The starting design is a 67-residue minibinder that lays two helices against a cyclodipeptide synthase from Candidatus Sulfopaludibacter sp. SbA3.

Target: MSPEPIEQEPNTQRDPRAFNAYRHGLTGQVMIMTPADELAYSKHCQGILASLAVEGDLEKSFAHSIADDRWRLLRCAAIEHTRFSMGMSEPDHYFAHHPEIDAAFAQAVTWACEANNFNLMSLYESRAQRRVERNLLILRQLQAERKAAFDQAVEEATLLAQYAASNGGAYDVETDFPPEALPPQFAFSLPNIARRVTHNLRLADAKKHVPAPKQAFPRAA

Starting design: SEDDFFPYFEYMMDLFEEILELAEKIMNGDGSEEDLEEFQEILKEFQEELKKFEEFEEDFEEDFGDD

Co-folded model of the target and the binder:
């Protein structure tokens, strides 16, 4: 007889809630069961984050919550699809040659087919969908605020650059724009602001050299 | 209570989905000996967790039992 393993952690009590908290994280992260699921989950998250065009840690946090809830909904749909495709409305003896496996599988199918389980799954899905809707609204609000702050910074820096140029000076956005004028919750790029300012200055100069369109009104005299 | 219950319900659903995937693989003749061993282990895990889940389910339904 081989001796029993002794490499377990020195915790002689295992709390199922502690195990679940570890598997989901303290923030309720999605459970990943297999390496194939891990790859699919990673691709799912990358796709959602990219499609939501998030910038900065705050937006990424909301987008990742959305991705996790969408993944939960996909898992629920996969369970429903598999139950229908395997005829899980009633237990069959799929594993009759392995009695212990057959009984254990029948028990799992019975749990999944209980009316209370359908109610719990429906409630779970409803909660996930509501979180997705709320988080998407919050994310859209944050992105609109970020765009407005960016546009305002570009407008202010453009005006200051024009004023400096009129006095024979220069205004360098990356050096001269005060960081405290930017909302701290967003990740702004001063080089991007500078590029927009340079574009605005070039556009303004081009407009000085483009004649005004002729008026449709008759002219005096 | 909801913060404790739904992660546990989610864990049960995740176990069940894995059970279904392995069962389908084995029933289709695509299962290895390692797959059968994993199937036995996850079924045992599910049985153990189901007993605990029924305690959590009772607590949850008392809080929301009129729904």
């Amino acid at each position: 007889m081989s001796p029993e393993p002794i490499e377990q952690e020195p915790n002689t009590q295992r709390d199922p809630r502690a195990f679940n908290a570890y598997r989901h994280g303290l923030t309720g992260q999605v459970m990943i069961m297999t390496p194939a699921d891990e790859l699919a989950y990673s691709k799912h998250c990358q796709g959602i984050l990219a499609s939501l065009a998030v910038e900065g840690d705050l937006e990424k946090s909301f987008a990742h919550s959305i991705a996790d809830d969408r993944w939960r909904l996909l898992r629920c749909a996969a369970i429903e699809h598999t139950r229908f495709s395997m005829g899980m409305s009633e237990p069959d003896h799929y594993f009759a040659h392995h009695p212990e496996i057959d009984a254990a599988f029948a028990q799992a199918v019975t749990w999944a087919c209980e009316a209370n389980n359908f109610n719990l799954m429906s409630l779970y899905e409803s909660r996930a969908q509501r979180r997705v809707e709320r988080n998407l609204l919050i994310l859209r609000q944050l992105q609109a605020e970020r765009k407005a702050a960016f546009d305002q910074a570009v407008e202010e820096a453009t005006l200051l650059a024009q004023y400096a140029a009129s006095n024979g000076g220069a205004y360098d956005v990356e050096t001269d724009f005060p960081p405290e004028a930017l909302p701290p919750q967003f990740a702004f790029s001063l080089p991007n602001i500078a590029r927009r300012v340079t574009h605005n200055l070039r556009l303004a100069d081009a407009k000085k050299h483009v004649p005004a369109p002729k008026q449709a009104f008759p002219r005096a005299a | 209570s909801e913060d404790d219950f739904f992660p546990y319900f989610e864990y049960m659903m995740d176990l069940f989905e894995e059970i279904l995937e392995l069962a389908e693989k084995i029933m289709n003749g695509d299962g290895s000996e390692e797959d059968l061993e994993e199937f036995q282990e996850i079924l045992k895990e599910f049985q153990e967790e189901l007993k605990k889940f029924e305690e959590f389910e009772e607590d949850f339904e008392e809080d929301f039992g009129d729904d």

Binder helix 1 runs along a largely hydrophobic surface that includes target I79, F95, F105, W111 and Y124, and its acidic residues pair with target R72, R75 and R127. Binder helix 2 lies alongside, covering target I101 through W111. All structures and outcomes here are computational predictions, untested by experiment.

Each mutant is built on, and compared with, the best design so far, called the template. Substitutions are always in the binder, and target residues are labelled as such.

## Mutant 1: E10->D

The E10->D mutant is predicted to keep about the same affinity. Aspartate is a carbon shorter, yet it retains the salt bridge to target R72 and the hydrogen bond to target Y124, and also pairs with target R75. Either acid seems to suit this basic patch. The template stays as it is.

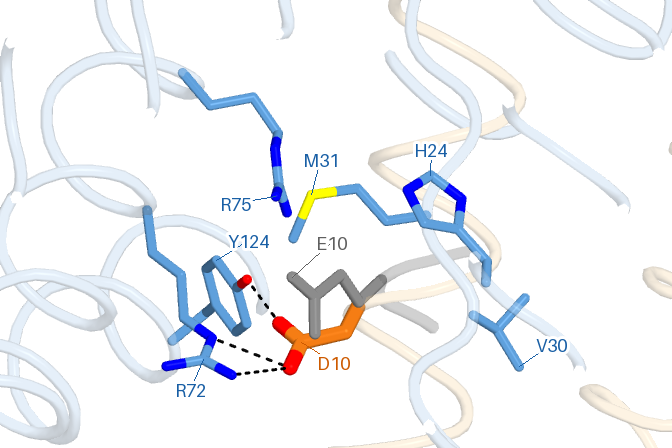
E10->D near target R72, R75 and Y124, with the old side chain gray, the new one orange and target residues blue. The close-ups each come from a single predicted structure, whose polar contacts are dashed; the description keeps to bonds found in a majority of the models.

## Mutant 2: F9->Y and F53->Q

With F9->Y and F53->Q, the binder's predicted hold on the target loosens. Y9 hydrogen-bonds to the backbone of target N117 and M121 but gives up the phenylalanine's contact with target Y124. Q53 only grazes target W111, where F53 rested, and binder E57 and E61 lose their hydrogen bonds to target N116. The new polar contacts may not repay the lost ones, though either substitution could be responsible. Neither is kept.

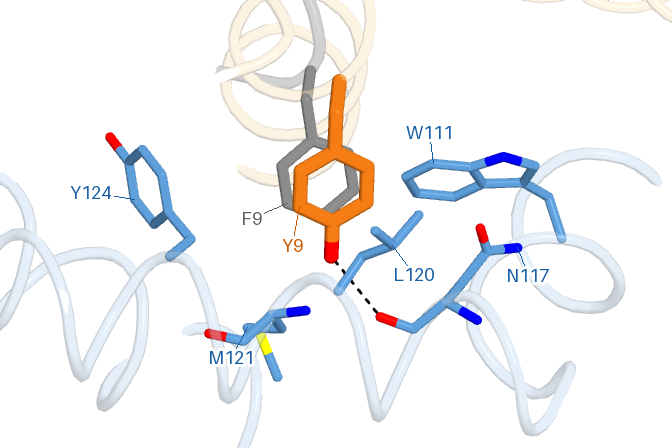
F9->Y among target W111, N117, L120, M121 and Y124.

## Mutant 3: Q40->R

Q40->R makes predicted binding deteriorate, and is set aside. The arginine stays against target I101, as the glutamine did, and adds a salt bridge to target E100, so the contacts do not explain the decline. In general, a surface salt bridge can be worth little, since both charges are already well served by water.

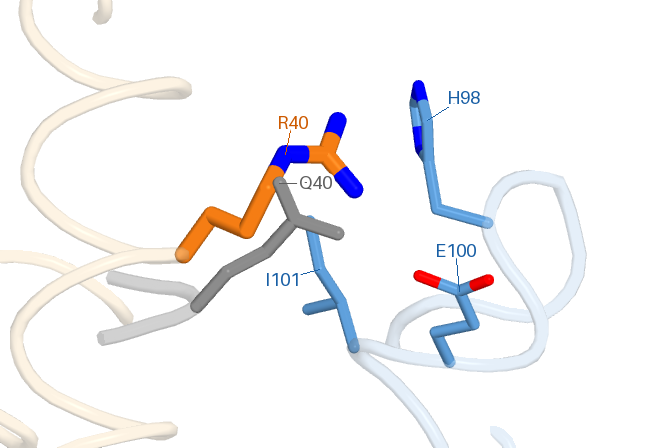
Q40->R beside target H98, E100 and I101.

## Mutant 4: E17->A

In the E17->A mutant, predicted recognition of the target improves. Alanine gives up the salt bridge to target R75 but still touches that residue and target I79. Elsewhere, binder Y8 meets target A21 and binder L15 meets target M33. A small, helix-favoring residue may fit here better than a long charged one, especially as binder D14 already pairs with the arginine. This mutant becomes the template.

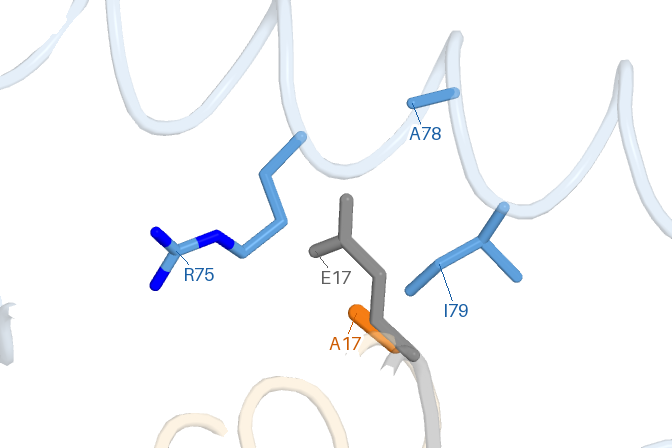
E17->A facing target R75, A78 and I79.

## Mutant 5: E18->T and L20->F

Engagement with the target likely fades with E18->T and L20->F. T18 removes a negative charge near target D37 and touches target M33, which looks favorable in isolation. F20 keeps target T82 and F105 but trades the leucine's contacts with target I79 and M88 for V109 and A112. The larger ring may fit poorly, although this pair cannot separate the two effects. The template remains the E17->A design.

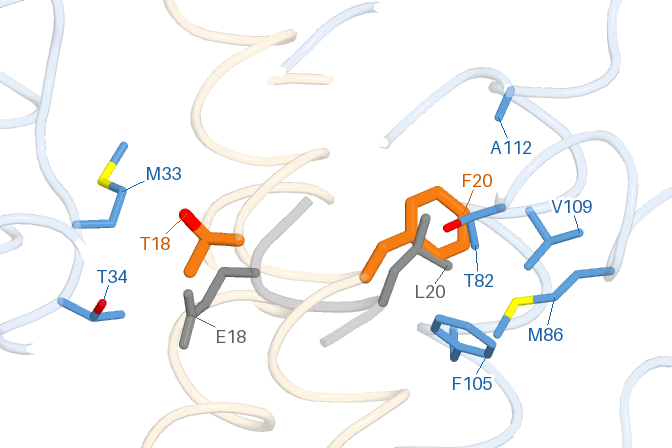
E18->T and L20->F with target M33, T82, F105, V109 and A112.

## Mutant 6: F46->Q and L50->V

The mutant carrying F46->Q and L50->V suffers a large predicted loss of affinity and is dropped. In the template, F46 covers target A108 and W111, while L50 lies against target Q107 and W111. The mutant cannot be placed reliably, so its contacts are unknown. A polar residue and a shorter one plausibly strip hydrophobic cover from the tryptophan, and may also destabilize helix 2.

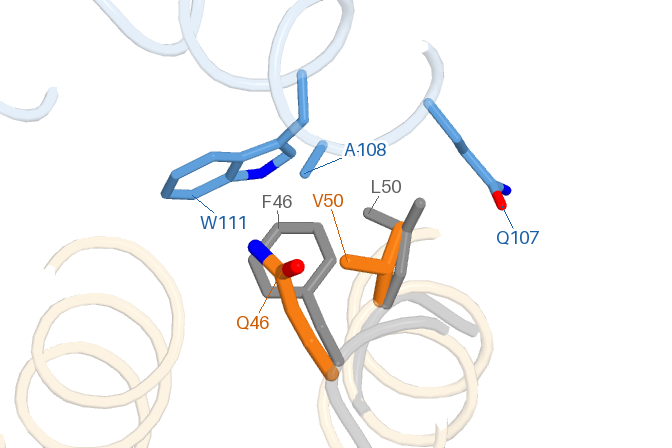
F46->Q and L50->V laid onto the template's pose, near target Q107, A108 and W111.

## Mutant 7: M13->V and D14->N

With M13->V and D14->N, the modelled hold on the target tightens. The compact V13 keeps target M121 but lets go of target Y124. N14 replaces the salt bridge to target R75 with a hydrogen bond, and nestles against that arginine and target M33. A neutral amide may be easier than a charge to accommodate beside methionine, but neither substitution can be credited alone. Both join E17->A in the template.

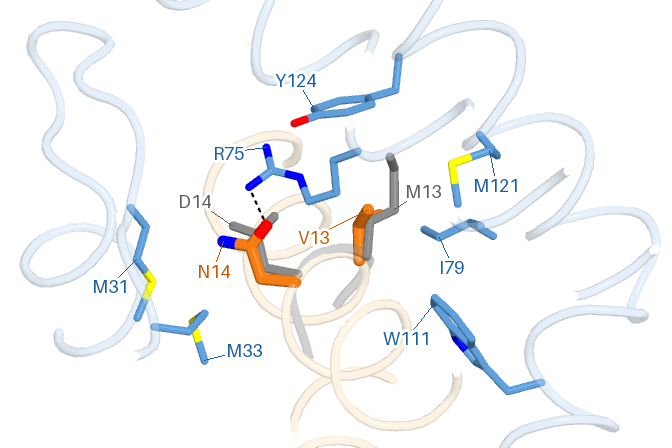
M13->V and D14->N with target M33, R75, M121 and Y124.

## Mutant 8: N14->D and L43->N

N14->D with L43->N makes predicted binding deteriorate sharply. D14 recovers the salt bridge to target R75, hydrogen-bonds to target H24 and touches target M31 instead of M33. N43 retains only target A104, abandoning the leucine's contacts with target I101 and F105. Since earlier templates tolerated D14, the polar residue in a hydrophobic patch is the likelier main cause, though it is not tested alone. Both are discarded.

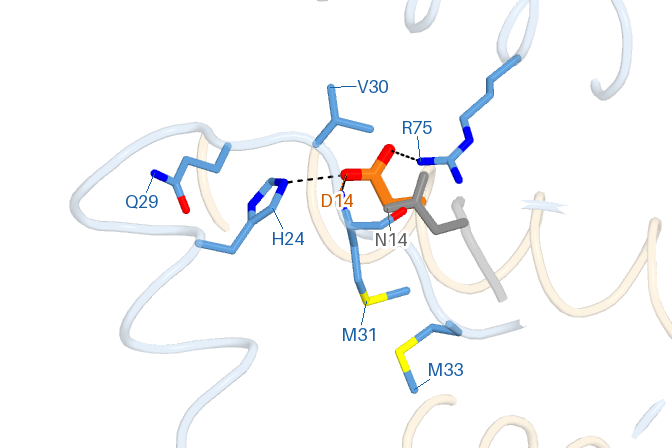
N14->D near target H24, M31, M33 and R75.

## Mutant 9: Y11->I and L20->F

In the mutant with Y11->I and L20->F, computed recognition is poorer than in the template. Y11 hydrogen-bonds to target R23 and lies against it and target M31 and M33; isoleucine, with no ring or hydroxyl, keeps only M31. F20 exchanges target M88 for R83, and binder E24 moves its hydrogen bond from target S85 to T82. Either substitution could account for the decline, and neither is carried forward.

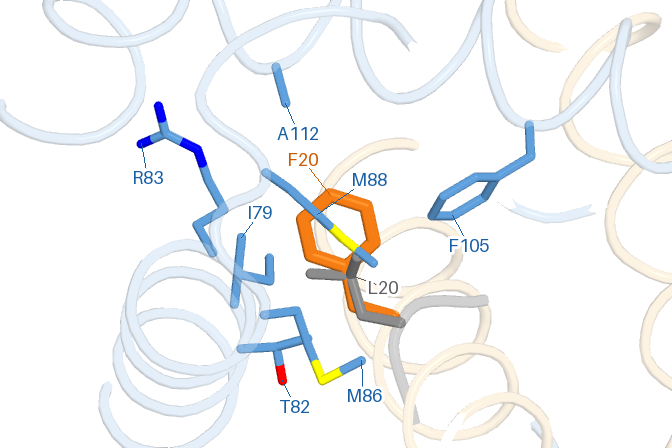
L20->F among target I79, T82, R83, M88 and F105.

## Mutant 10: L20->F

With L20->F alone, engagement likely fades by a large margin, and the template stands. The phenylalanine keeps the leucine's partners, target I79, T82, M88 and F105, and adds target R83, V109 and A112, but the binder shifts on the target. This suggests a leucine-sized pocket that takes a ring only by disturbing the wider fit. More contacts need not mean a better interface.

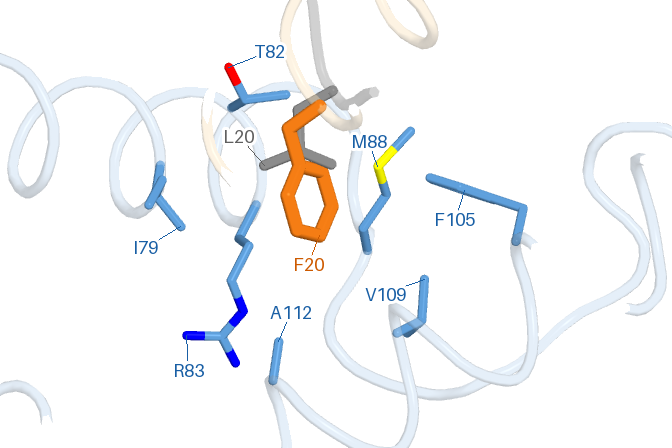
L20->F with target I79, T82, R83, M88, F105, V109 and A112.

## Mutant 11: F39->W and L50->I

The mutant with F39->W and L50->I is expected to lose affinity. Both residues keep their partners: target F95, I101 and F105 for W39, and target Q107 and W111 for I50. Helix 1, however, loses the salt bridge from D3 to target R127, along with the contacts of L15 with target M33 and F16 with target W111. Extra bulk or altered branching may disturb how the helices sit together. Neither substitution is kept.

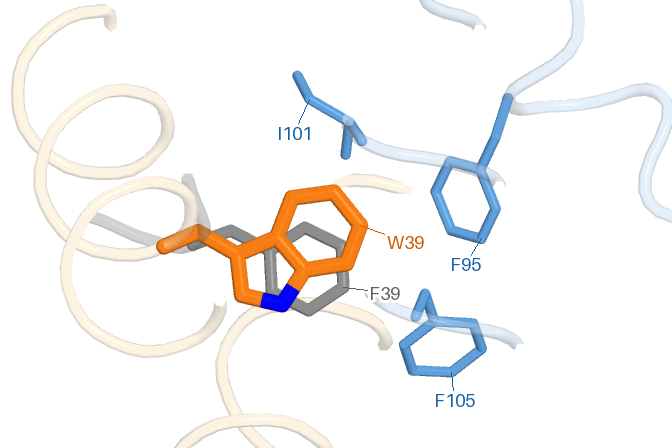
F39->W against target F95, I101 and F105.

## Mutant 12: F5->M and F46->P

With F5->M and F46->P, the predicted hold loosens greatly, and no dependable bound arrangement emerges. The substitutions remove the rings resting on target L120 and on target A108 and W111, respectively. Proline lacks the backbone NH that a helix needs, so P46 may also break helix 2. It is the stronger suspect, but M5 cannot be cleared. The template is retained.

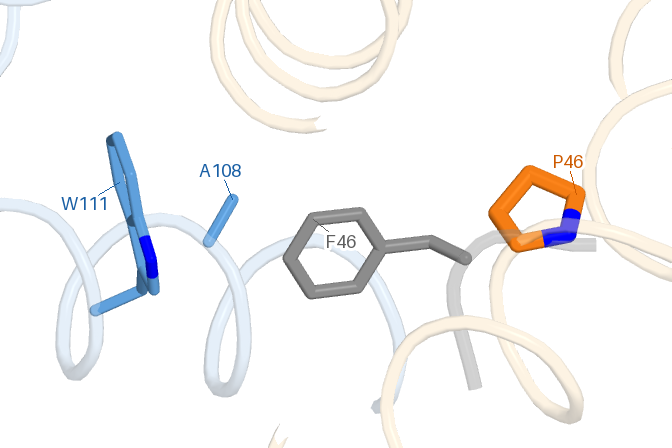
F46->P near target A108 and W111.

## Mutant 13: L20->F and M27->L

L20->F with M27->L makes predicted binding worse, and the pair is set aside. L27 preserves the methionine's contacts with target M86, Y94 and F95, while F20 loses target M88 and reaches target R83 and A112. The result agrees with a poor fit for the ring. The contacts do not explain why the penalty is milder than with L20->F alone.

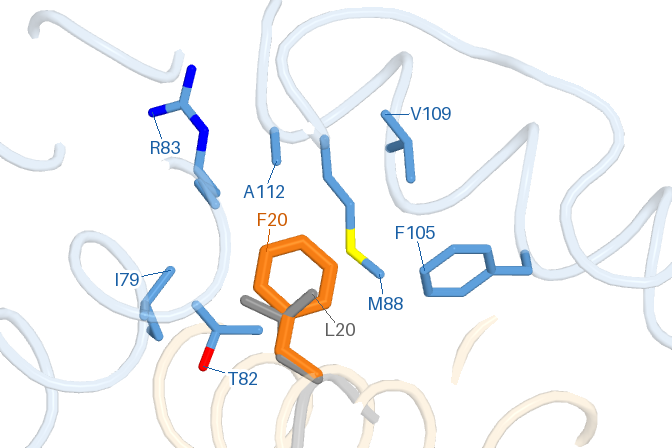
L20->F surrounded by target I79, T82, R83, M88, F105 and A112.

## Mutant 14: F53->Y

In the F53->Y mutant, predicted recognition roughly equals that of the template. The ring still rests on target W111, and its new hydroxyl hydrogen-bonds to target N117. This site appears to accept either aromatic residue, with no clear reward for the added bond. The template keeps F53.

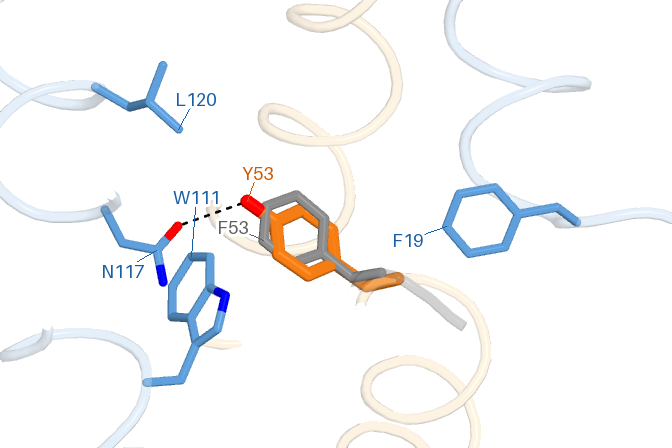
F53->Y near target F19, W111, N117 and L120.

## Mutant 15: F64->R

With F64->R, engagement likely remains steady. Neither side chain makes lasting contact with the target from this position near the binder's C-terminus, which probably explains why so large a chemical change matters so little. The template is unchanged.

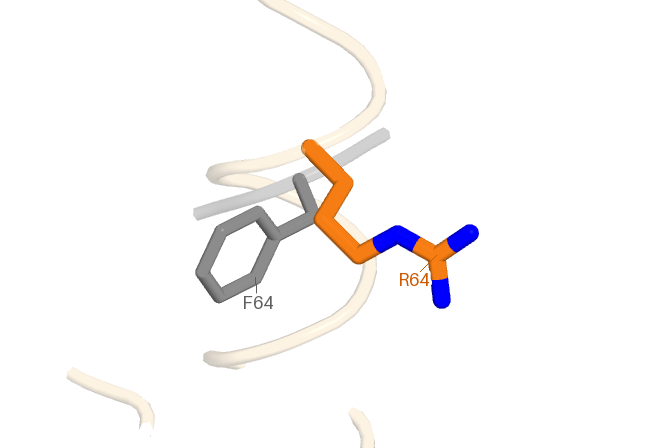
F64->R, with no target residue close enough to be drawn.

## Mutant 16: A17->W

The A17->W mutant loses predicted affinity. Tryptophan touches target R75 but loses the alanine's contact with target I79. Farther along the helix, binder L20 moves from target M88 to M86, and binder E24 loses its contacts with target T82 and S85. Alanine has now outperformed both glutamate and tryptophan, suggesting that this position favors a small side chain. A17 stays.

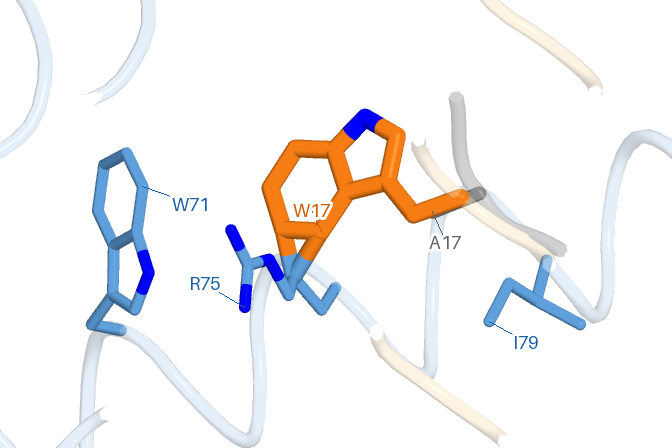
A17->W beside target W71, R75 and I79.

## Mutant 17: L36->F

With L36->F, the computed hold on the target is essentially unchanged. Phenylalanine keeps the leucine's contact with target I101 and extends to target H98. This end of helix 2 seems to have room for a larger hydrophobic residue without benefiting from one. The template keeps L36.

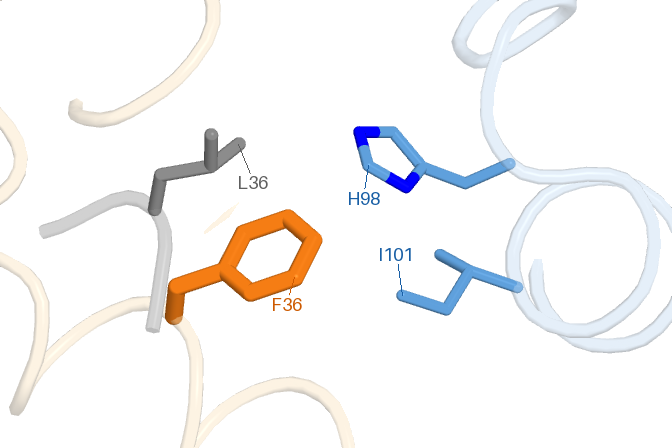
L36->F next to target H98 and I101.

## Mutant 18: E61->L

E61->L leaves predicted binding about level with the template. The glutamate only brushes target N116, and leucine finds no persistent partner, so there seems to be little to lose or gain here. The substitution is not adopted.

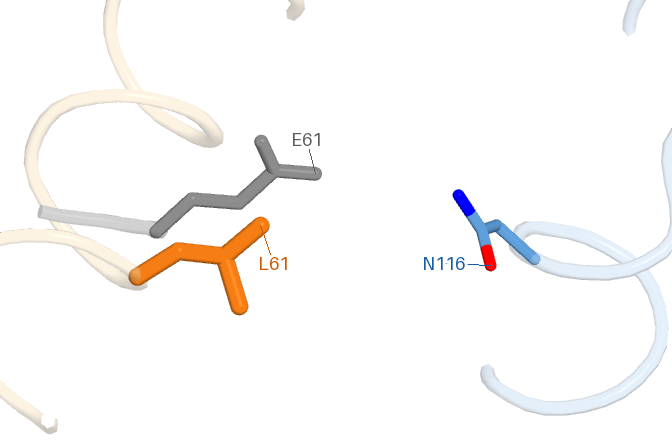
E61->L near target N116.

## The final design

The best design overall is mutant 7, which carries M13->V, D14->N and E17->A. It is predicted to bind better than the starting design, and its interface is modelled with confidence.

Final design: SEDDFFPYFEYMVNLFAEILELAEKIMNGDGSEEDLEEFQEILKEFQEELKKFEEFEEDFEEDFGDD

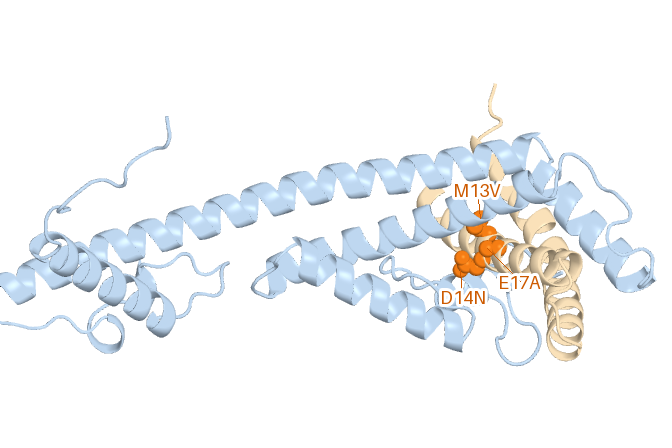
The whole final complex, with the target pale blue, the binder pale orange and the side chains that differ from the start as orange spheres.

## What this target wants

The predictions favor a continuous hydrophobic face across both helices. Binder F9, M12, F16, F46, L50 and F53 surround target W111, while I19, L20, A23, F39 and L43 surround target F105. The preference for leucine over phenylalanine at 20 is shown directly. The case for keeping F9, F39, L43, F46 and L50 rests on paired substitutions and is less certain.

Near target R75 and I79, the predictions favor alanine at binder position 17, together with the combination of valine at 13 and a neutral amide at 14. Around the hydrophobic face, binder position 10 accepts either acid opposite target R72, E2 and D3 pair with target R127, and Y11 hydrogen-bonds to target R23. Position 36 accepts leucine or phenylalanine, 53 accepts phenylalanine or tyrosine, and 61 and 64 appear to matter little.

The predictions argue against large rings at 17 and 20, arginine at 40, polar replacements in the hydrophobic face and proline within helix 2. On this target, they favor side chains that fit the available space over those that simply add a salt bridge or another contact.